The residue to find first is a tyrosine on one of the target's strands. The target is an SCP domain-containing protein from the fungus Colletotrichum, and the sequence may be only one domain of it: MIPTPFHHLTIFITSAGQALSTLVPPDSQQGTYIVTLTPEGEELHTRLSAIPNIHAVEDTLSPFTQATPPLTPHLPRRDATSRPKDTKPLCSDSPWTTTAAFTSHPNGARNAFAAQCAALNGKRLGYREKIYSHWSDAVAYMCSYAGSGDVGDGRDGGNPCVVQEWVDAVEWAARACGGRNGDGYMECAYLSIPGWKNAYGYTHINTSFC

That tyrosine is Y190. It offers a broad aromatic face, with S192 and C143 among its neighbors at the site. Around it lie charged residues of both signs: the target's K88, R128 and K197 are basic, while D86 and D93 are acidic. P194, P95, L20 and F209 add nonpolar surface. A binder here has to satisfy grease and charge together.

None of this comes from the bench: the structures are modelled, and the effects on binding are computed from how a structure prediction model scores the interface.

The first incumbent is a 72-residue minibinder: MPTLQEAIAAVIEREAERLRELGVDDARRRFEVPAIPPGGDEPRRVRLEIHFMRLDDDDDVVPMQVHILSVE

Backbone model:
């Protein structure tokens, strides 16, 4: 029998543009994308390798924990002499995503994002550039708001995707929301890092980010 | 009557400027806007929640997430 294509899952689409957030295009192939802006201000989503090499990041990807008692937040310092100012976790009021799609499935959004982030090998994302991975109803993402005029703190010309930073950030954000997680579902969350002009998070496929 | 995209962009522009002038670093704001949703031709009341973040060095305020709470 020939497989039936996906039906529309989108309630509303916010289109990309200057000052607007990003939404995963409906019916796009699961995988990891970098988002850049065209000269006309439209988002261009460029798909990266579809095959994550999870073994390259296995030591960084500890079991995801959400109900652990309060911990001292840890976000590794970049190469600079400063620490991220005003960093805070935020719990989204978006639809919850399934735990399987985000973290439990071997091809889930967390694993795919971490593997592709590592494969970028420190390539920097510039102003309003983003990287995200989606699988089923889950999206893992990073937003950069740093650009060519930014210097210091490892931001020379943008933000690198750093696997350890992302893992620590989303675990911190998820633990801040951990008491509200349901069986098989988890509330979406992100870490706002104004001092790096950066954010790391995860969300539901039908919710905009960045 | 604006499309949903136009309504969201207008709200973001207006609120980001207000938050910048007020010196607010990080804010969650809710809005109700009349807009024509994608694929529709009638205005609907759209409730939004937008999370804003102030960029440290530029005093710029950007939307981090736009969440549609309801369409009525």
């Amino acid at each position: 029998m020939i497989p039936t294509p996906f039906h529309h899952l989108t309630i509303f689409i916010t289109s990309a543009g200057q000052a607007l957030s990003t939404l995963v295009p409906p019916d796009s192939q699961q995988g990891t994308y970098i988002v850049t802006l065209t000269p006309e201000g439209e988002e261009l989503h460029t798909r990266l390798s579809a095959i994550p090499n999870i073994h390259a990041v296995e030591d960084t990807l500890s079991p995801f924990t959400q109900a652990t008692p309060p911990l001292t937040p840890h976000l590794p310092r970049r190469d600079a002499t400063s620490r991220p100012k005003d960093t805070k976790p935020l719990c989204s009021d978006s639809p919850w995503t399934t735990t399987a799609a985000f973290t439990s499935h071997p091809n889930g959004a967390r694993n795919a994002f971490a593997a592709q982030c590592a494969a970028l090998n420190g390539k920097r994302l510039g102003y309003r550039e983003k990287i995200y991975s989606h699988w089923s109803d889950a999206v893992a993402y990073m937003c950069s708001y740093a650009g060519s005029g930014d210097v210091g703190d490892g931001r020379d010309g943008g933000n690198p995707c750093v696997v350890q930073e992302w893992v620590d950030a989303v675990e911190w954000a998820a633990r801040a929301c951990g008491g509200r997680n349901g069986d098989g579902y988890m509330e979406c969350a992100y870490l706002s890092i104004p001092g790096w002009k950066n954010a790391y998070g995860y969300t539901h496929i039908n919710t905009s980010f960045c | 009557m604006p499309t949903l995209q136009e309504a969201i962009a207008a709200v973001i522009e207006r609120e980001a400027e207000r938050l910048r002038e007020l010196g607010v670093d990080d804010a969650r704001r809710r809005f109700e806007v009349p807009a024509i949703p994608p694929g529709g031709d009638e205005p609907r009341r759209v409730r939004l929640e937008i999370h804003f973040m102030r960029l440290d060095d530029d005093d710029d305020v950007v939307p981090m997430q736009v969440h549609i709470l309801s369409v009525e």

It has no reliably predicted pose on the target, so its contacts can't be read at the outset. Each trial applies its mutations to the incumbent of the moment.

**Trial 1: I12→N, M64→L, I68→V**

I12 sits in the binder's helix 1; M64 and I68 are in strand 3. None has a dependable contact to lose. I12→N swaps a nonpolar side chain for a polar one, while the other two mutations stay nonpolar. The trio scores level with the incumbent, which stays. The new residues have no dependable contacts either, so the structure offers no explanation.

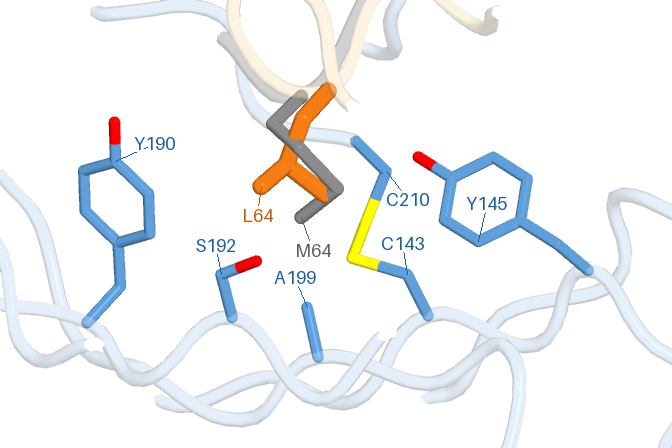
M64→L, with the old side chain gray, the new one orange and the target's residues blue, including C143, Y190 and C210. In every panel, a dashed line is a polar contact in that particular model; the discussion ignores those that don't recur across predictions.

**Trial 2: D26→E, P38→I, E49→D**

D26 is in strand 1, P38 in a loop and E49 in strand 2, all without a trustworthy contact. Two of the mutations keep the negative charge and change only side-chain length. Predicted stability doesn't move, and the incumbent is kept. With the placement still uncertain, this says little about length at either acid.

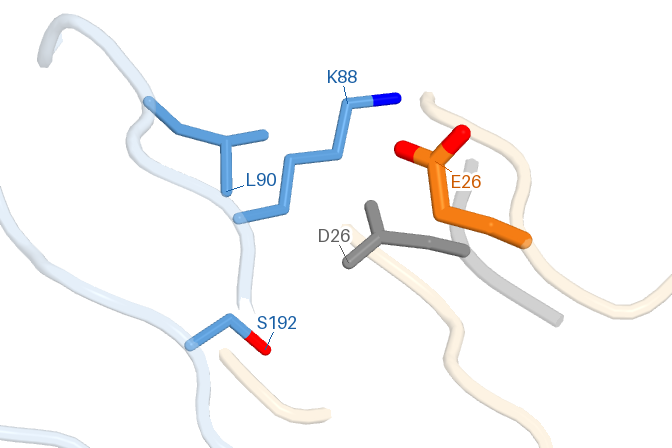
D26→E beside the target's K88, L90 and S192.

**Trial 3: Q5→L, R30→G, H51→Y**

Q5 lies in helix 1, R30 in strand 1 and H51 in strand 2, again with no contacts to rely on. R30→G removes a positive charge; H51→Y trades one ring for another. The variant is predicted neither to stabilize nor to destabilize the complex, so the incumbent remains. No dependable contact appears.

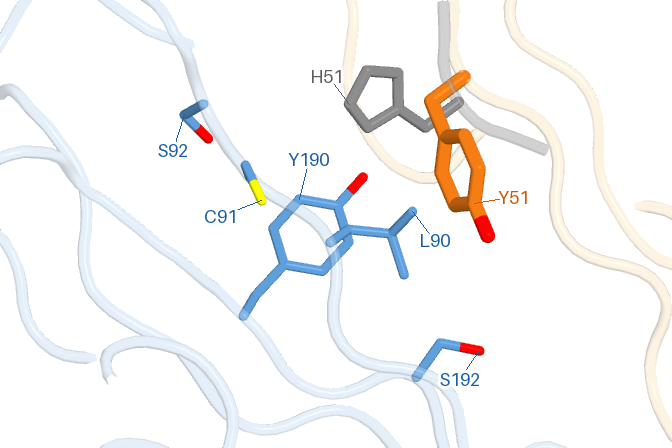
H51→Y near the target's S92, Y190 and S192.

**Trial 4: D25→A, D57→E, M64→L**

D25 and D57 are loop residues, and M64 returns from strand 3. Their contacts are still unresolved. D25→A deletes a negative charge, whereas D57→E keeps one. The score matches the incumbent's, and nothing is carried forward. The contacts remain too uncertain to interpret.

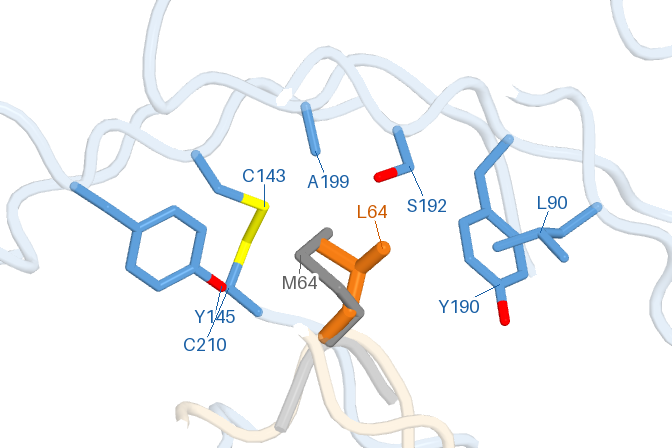
M64→L among target residues including C143, Y145, Y190 and A199.

**Trial 5: E49→N, P63→F, Q65→P**

E49 is in strand 2; P63 and Q65 are in strand 3. The old residues have no reliable contacts. The outcome is another tie, and the incumbent stays. Some contacts can now be read, though: N49 hydrogen-bonds to the target's D93, P65 packs against Y190, and F63 only grazes R128, Y145 and C210. Perhaps these are too few to raise the score.

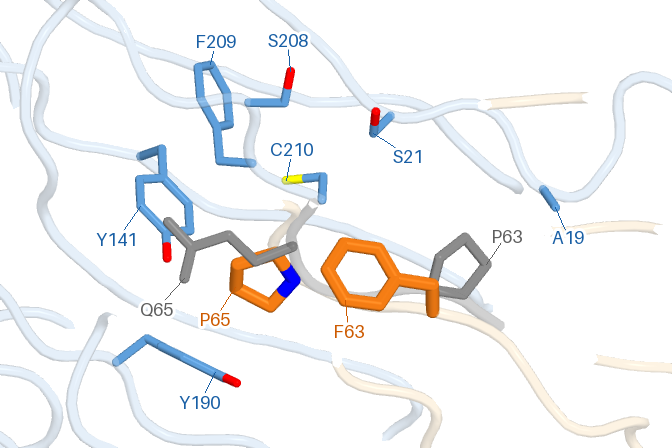
Q65→P and P63→F near the target's Y190, S208, F209 and C210.

**Trial 6: I8→F, I12→V, D57→Q**

I8 and I12 are in helix 1, D57 in a loop, and none has a settled partner. The helix mutations stay nonpolar; D57→Q gives up a charge. The complex is predicted to be as stable as before, so the incumbent holds. No contact emerges to interpret.

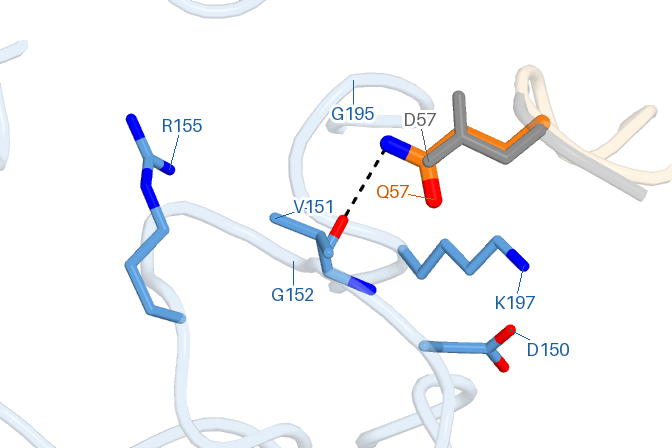
D57→Q near the target's D150, R155 and K197.

**Trial 7: D56→Q, D60→E, Q65→L**

D56 and D60 sit in a loop, Q65 in strand 3, all without dependable contacts. Together the mutations are predicted to stabilize the complex by a large margin, and all three are carried forward in a new incumbent. L65 now packs against the target's Y190, T207 and F209. E60 packs on Y127 and hydrogen-bonds to it. Q56 rests on G195, and its backbone pairs with that of P194. Nonpolar L65 probably suits the aromatic surface, but no variant separates the three contributions.

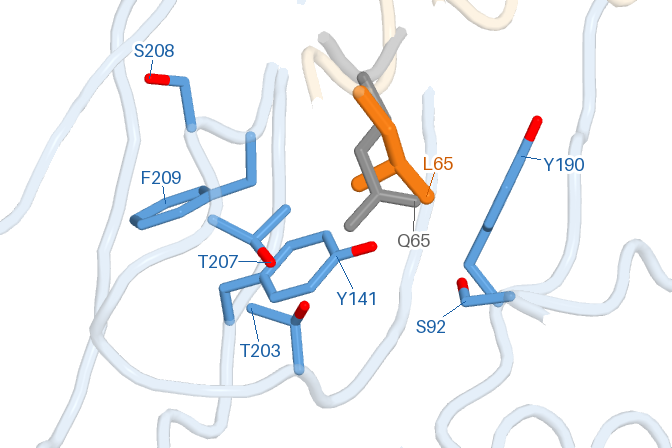
Q65→L near the target's Y190, T207 and F209.

**Trial 8: R20→A, M53→Q, H67→N**

Helix residue R20 has no steady target contact. In strand 2, M53 packs on the target's S192; in strand 3, H67 packs on P95. The variant scores far below the incumbent, which is retained. The pose shifts: Q53 moves to P194, and N67 only brushes C91 and S92. Elsewhere, binder residue D26 loses its contacts with K88 and S192, and R28 its salt bridge with D93. Those lost polar contacts may account for much of the drop.

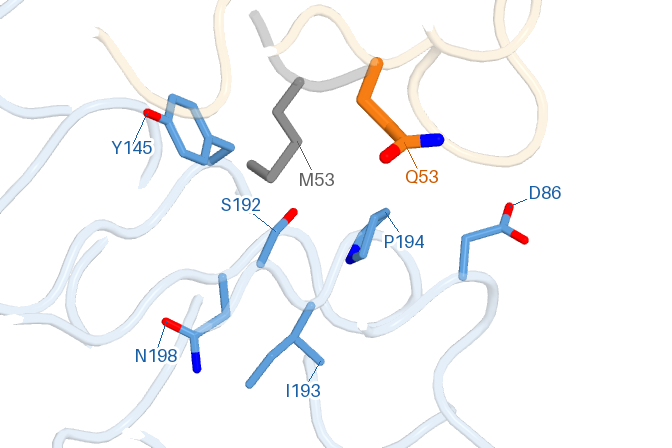
M53→Q near the target's S192, I193 and P194.

**Trial 9: D26→T, D57→P, H67→M**

In strand 1, D26 forms a salt bridge with the target's K88 and hydrogen-bonds to S192. Loop residue D57 has a salt bridge with R155, and H67 packs on P95. The mutations are predicted to destabilize the complex, and the incumbent stays. T26 packs on L90, P57 barely meets R155 and K197, and M67 packs on D93, S94 and T207. Neither T nor P can replace an acid's charge, a likely reason for the loss.

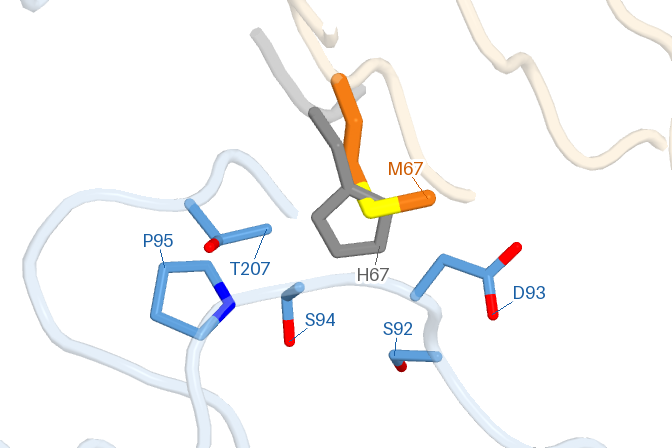
H67→M near the target's D93, S94, P95 and T207.

**Trial 10: I12→H, R28→P, M53→I**

I12 packs on the target's L20, R28 forms a salt bridge with D93, and M53 packs on S192. The result falls far below the incumbent, which is kept. The pose shifts, and none of the three new residues keeps a steady contact. Uncharged P28 cannot pair with D93, which probably contributes, though the three effects can't be separated.

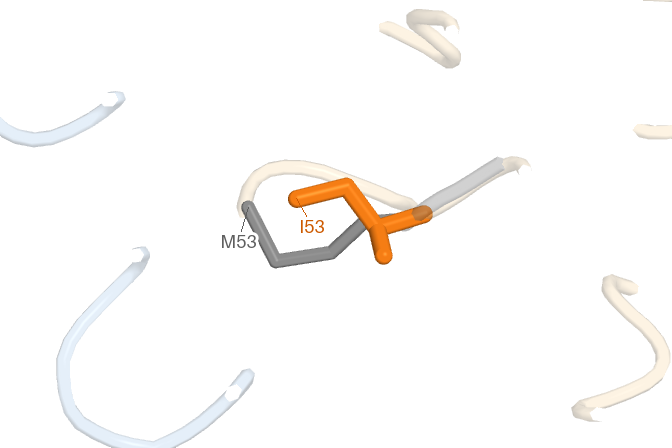
M53→I, with the old binder laid onto the new pose; no target residue is close enough to be drawn.

**Trial 11: I12→A, L55→F, P63→S**

I12 and P63 both pack on the target's L20, from helix 1 and strand 3. Loop residue L55 packs on Y145 and K197. The variant is predicted to destabilize the complex severely, and the incumbent survives. The new residues have no dependable contacts. Less nonpolar surface facing L20 may be part of the cause.

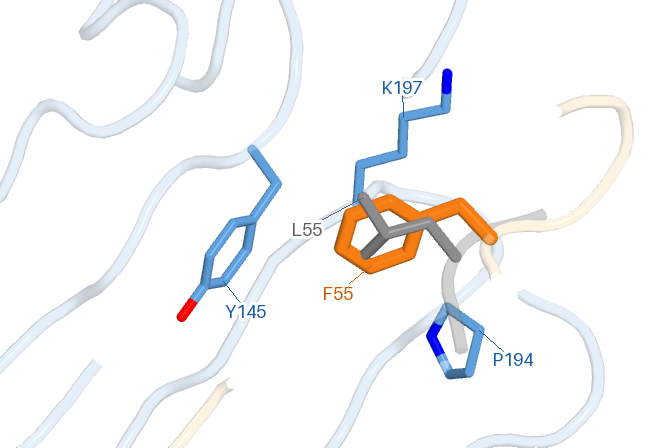
L55→F near the target's Y145, P194 and K197.

**Trial 12: A9→L, R28→M, V62→K**

A9, in helix 1, lightly touches the target's L20. R28 holds its salt bridge with D93, and V62, in strand 3, packs on Y145. This combination also scores far below the incumbent and is dropped. The binder adopts a different pose: L9 lightly touches I13 and L20, M28 packs on L90, and K62 has no steady contact. Losing the charge pair with D93 plausibly hurts.

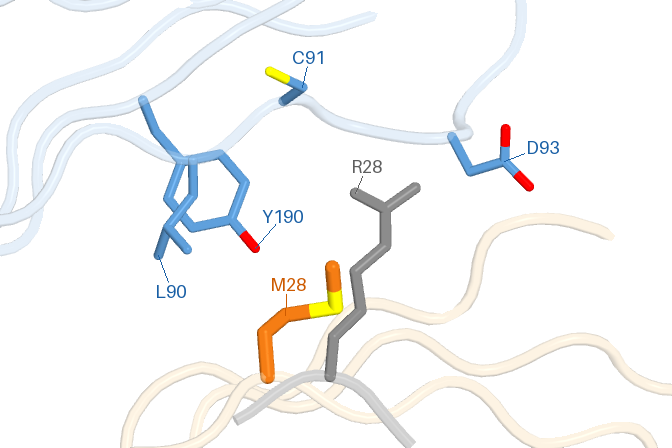
R28→M near the target's L90, D93 and Y190.

**Trial 13: L55→Y, L65→F, V66→I**

L55 packs on the target's Y145 and K197, and L65 on Y190, T207 and F209. V66, next along strand 3, packs on S208 and shares a backbone-to-backbone hydrogen bond with it. All three replacements are bulkier. The predicted loss of stability is large, and the incumbent stays. No dependable contacts remain, so the cause is open.

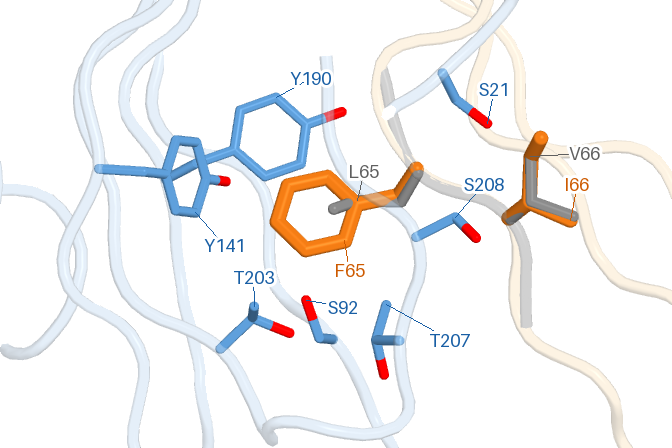
L65→F and V66→I, laid onto the earlier design's pose, near the target's Y190, T207 and S208.

**Trial 14: R54→E, Q56→D, L65→A**

R54, in strand 2, only skims the target's P194. Q56 packs on G195 and pairs through its backbone with P194; L65 covers Y190, T207 and F209. The variant scores far below the incumbent and is set aside. The pose shifts, D56 makes only glancing contacts, and A65 reaches Y190 alone. R28 also loses its salt bridge with D93. The smaller A65 probably gives up useful nonpolar contact.

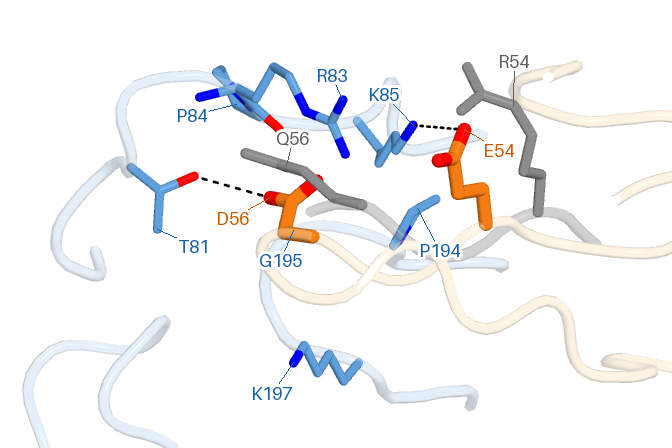
Q56→D and R54→E near the target's K85, P194, G195 and K197.

**Trial 15: I8→K, D25→A, H67→N**

I8 has no steady target contact. Loop residue D25 sits close to the target's D86, two like charges together, and H67 packs on P95. The complex is predicted to be plainly more stable, so all three mutations join the new incumbent. N67 hydrogen-bonds to T207 and to the backbone of S92 and D93. H51 now contacts S92 and D93, K8 barely reaches L20 and S208, and D26 loses its hydrogen bond to S192. The polar N67 seems well suited to this spot, but its share of the gain is not isolated.

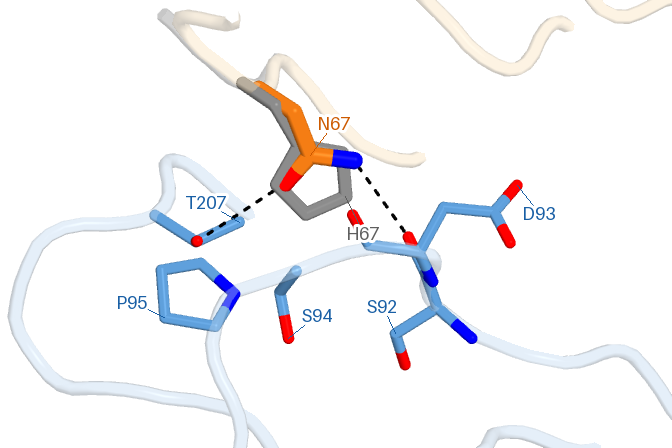
H67→N near the target's S92, D93, S94 and T207.

**Trial 16: R28→K, L55→F, L65→Q**

R28 forms a salt bridge with the target's D93, L55 packs on Y145 and K197, and L65 packs on S92, Y190 and F209. The new set scores below the incumbent, which remains. K28 only touches C91, F55 adds P194 to its partners, and Q65 hydrogen-bonds to S92 but leaves Y190 and F209. H51 also loses S92 and D93. Polar Q65 is probably a poorer match for the aromatic surface.

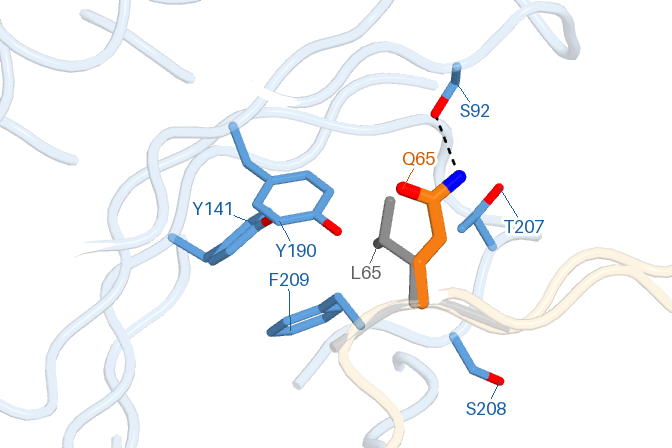
L65→Q near the target's S92, Y190, T207 and F209.

**Trial 17: A16→R, M53→Q, I68→V**

A16, in helix 1, and I68, in strand 3, have no steady target contacts; M53 packs on S192 and P194. The mutations are predicted to destabilize the complex, and the incumbent stands. Q53 hydrogen-bonds to S192 and packs on L90, while R30 gains a salt bridge with D93. Against that, H51 loses S92 and D93. The new polar contacts apparently don't make up for what is lost.

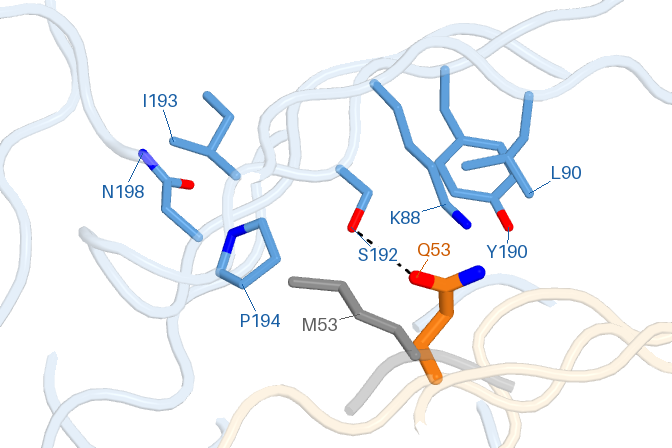
M53→Q near the target's L90, S192 and P194.

**Trial 18: E13→H, A16→R, M53→Q**

E13 and A16, both in helix 1, lack steady target contacts, and M53 still packs on S192 and P194. This variant, too, scores below the incumbent and is not adopted. H13 and R16 find no steady partner. Q53 packs on L90, N67 gains hydrogen bonds to S92 and the backbone of S94, and H51 again loses S92 and D93. Replacing nonpolar M53 with a polar side chain may be costly.

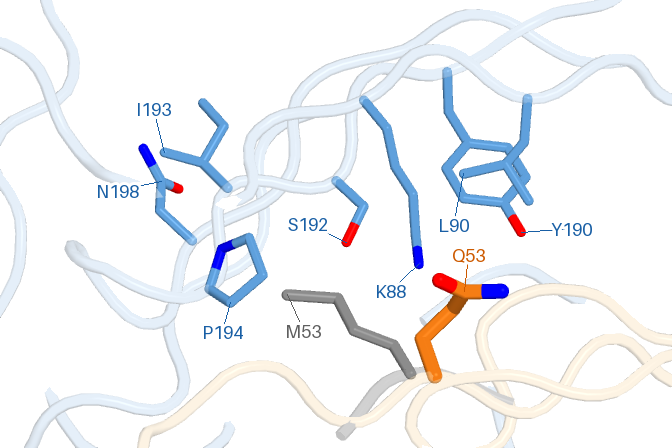
M53→Q near the target's K88, L90, S192 and P194.

**The best design**

The trial 15 design finishes as the overall best, and its interface is predicted with confidence: MPTLQEAKAAVIEREAERLRELGVADARRRFEVPAIPPGGDEPRRVRLEIHFMRLQDDDEVVPMLVNILSVE

It carries I8→K, D25→A, D56→Q, D60→E, Q65→L and H67→N, and scores far above the starting design.

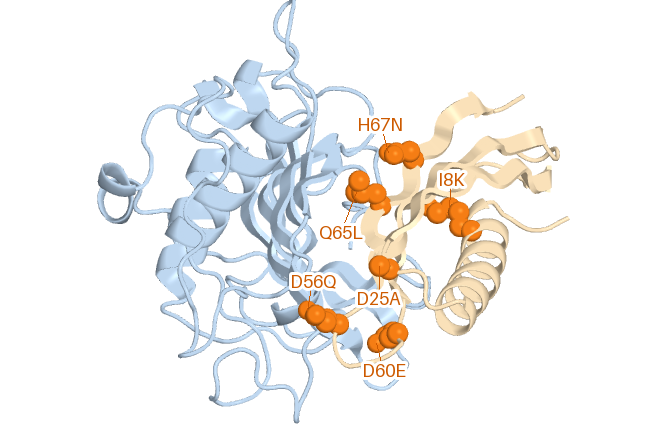
The whole final complex, with the target pale blue, the binder pale orange and the side chains that differ from the start shown as orange spheres.

**What this target wants from a binder**

The predictions favor a nonpolar strand 3 against the target's aromatic patch. L65 covers Y190 and F209; once the pose is established, F, A and Q there all appear in losing sets. M64 and V66 extend this strand along C143 and S208. N67 suits the polar edge at S92, D93 and T207, although the same mutation also appears in trial 8's losing set.

M53 is best left nonpolar and flexible, since Q and I both accompany losses. L55 fits beside Y145 and K197, where F and Y bring no gain. I12 supplies grease for L20.

Charge should oppose charge: R28 faces D93, D26 faces K88, D58 faces K197, and E60 faces R128. P, M and K at position 28 all come with losses, so a positive charge alone may not suffice. Avoid placing acids near D86 or D93. E49 still sits close to D93, which makes a neutral residue there worth testing again now that the pose is clear.

Nearly all of these lessons come from mutations made together, so treat each as a lead to test singly.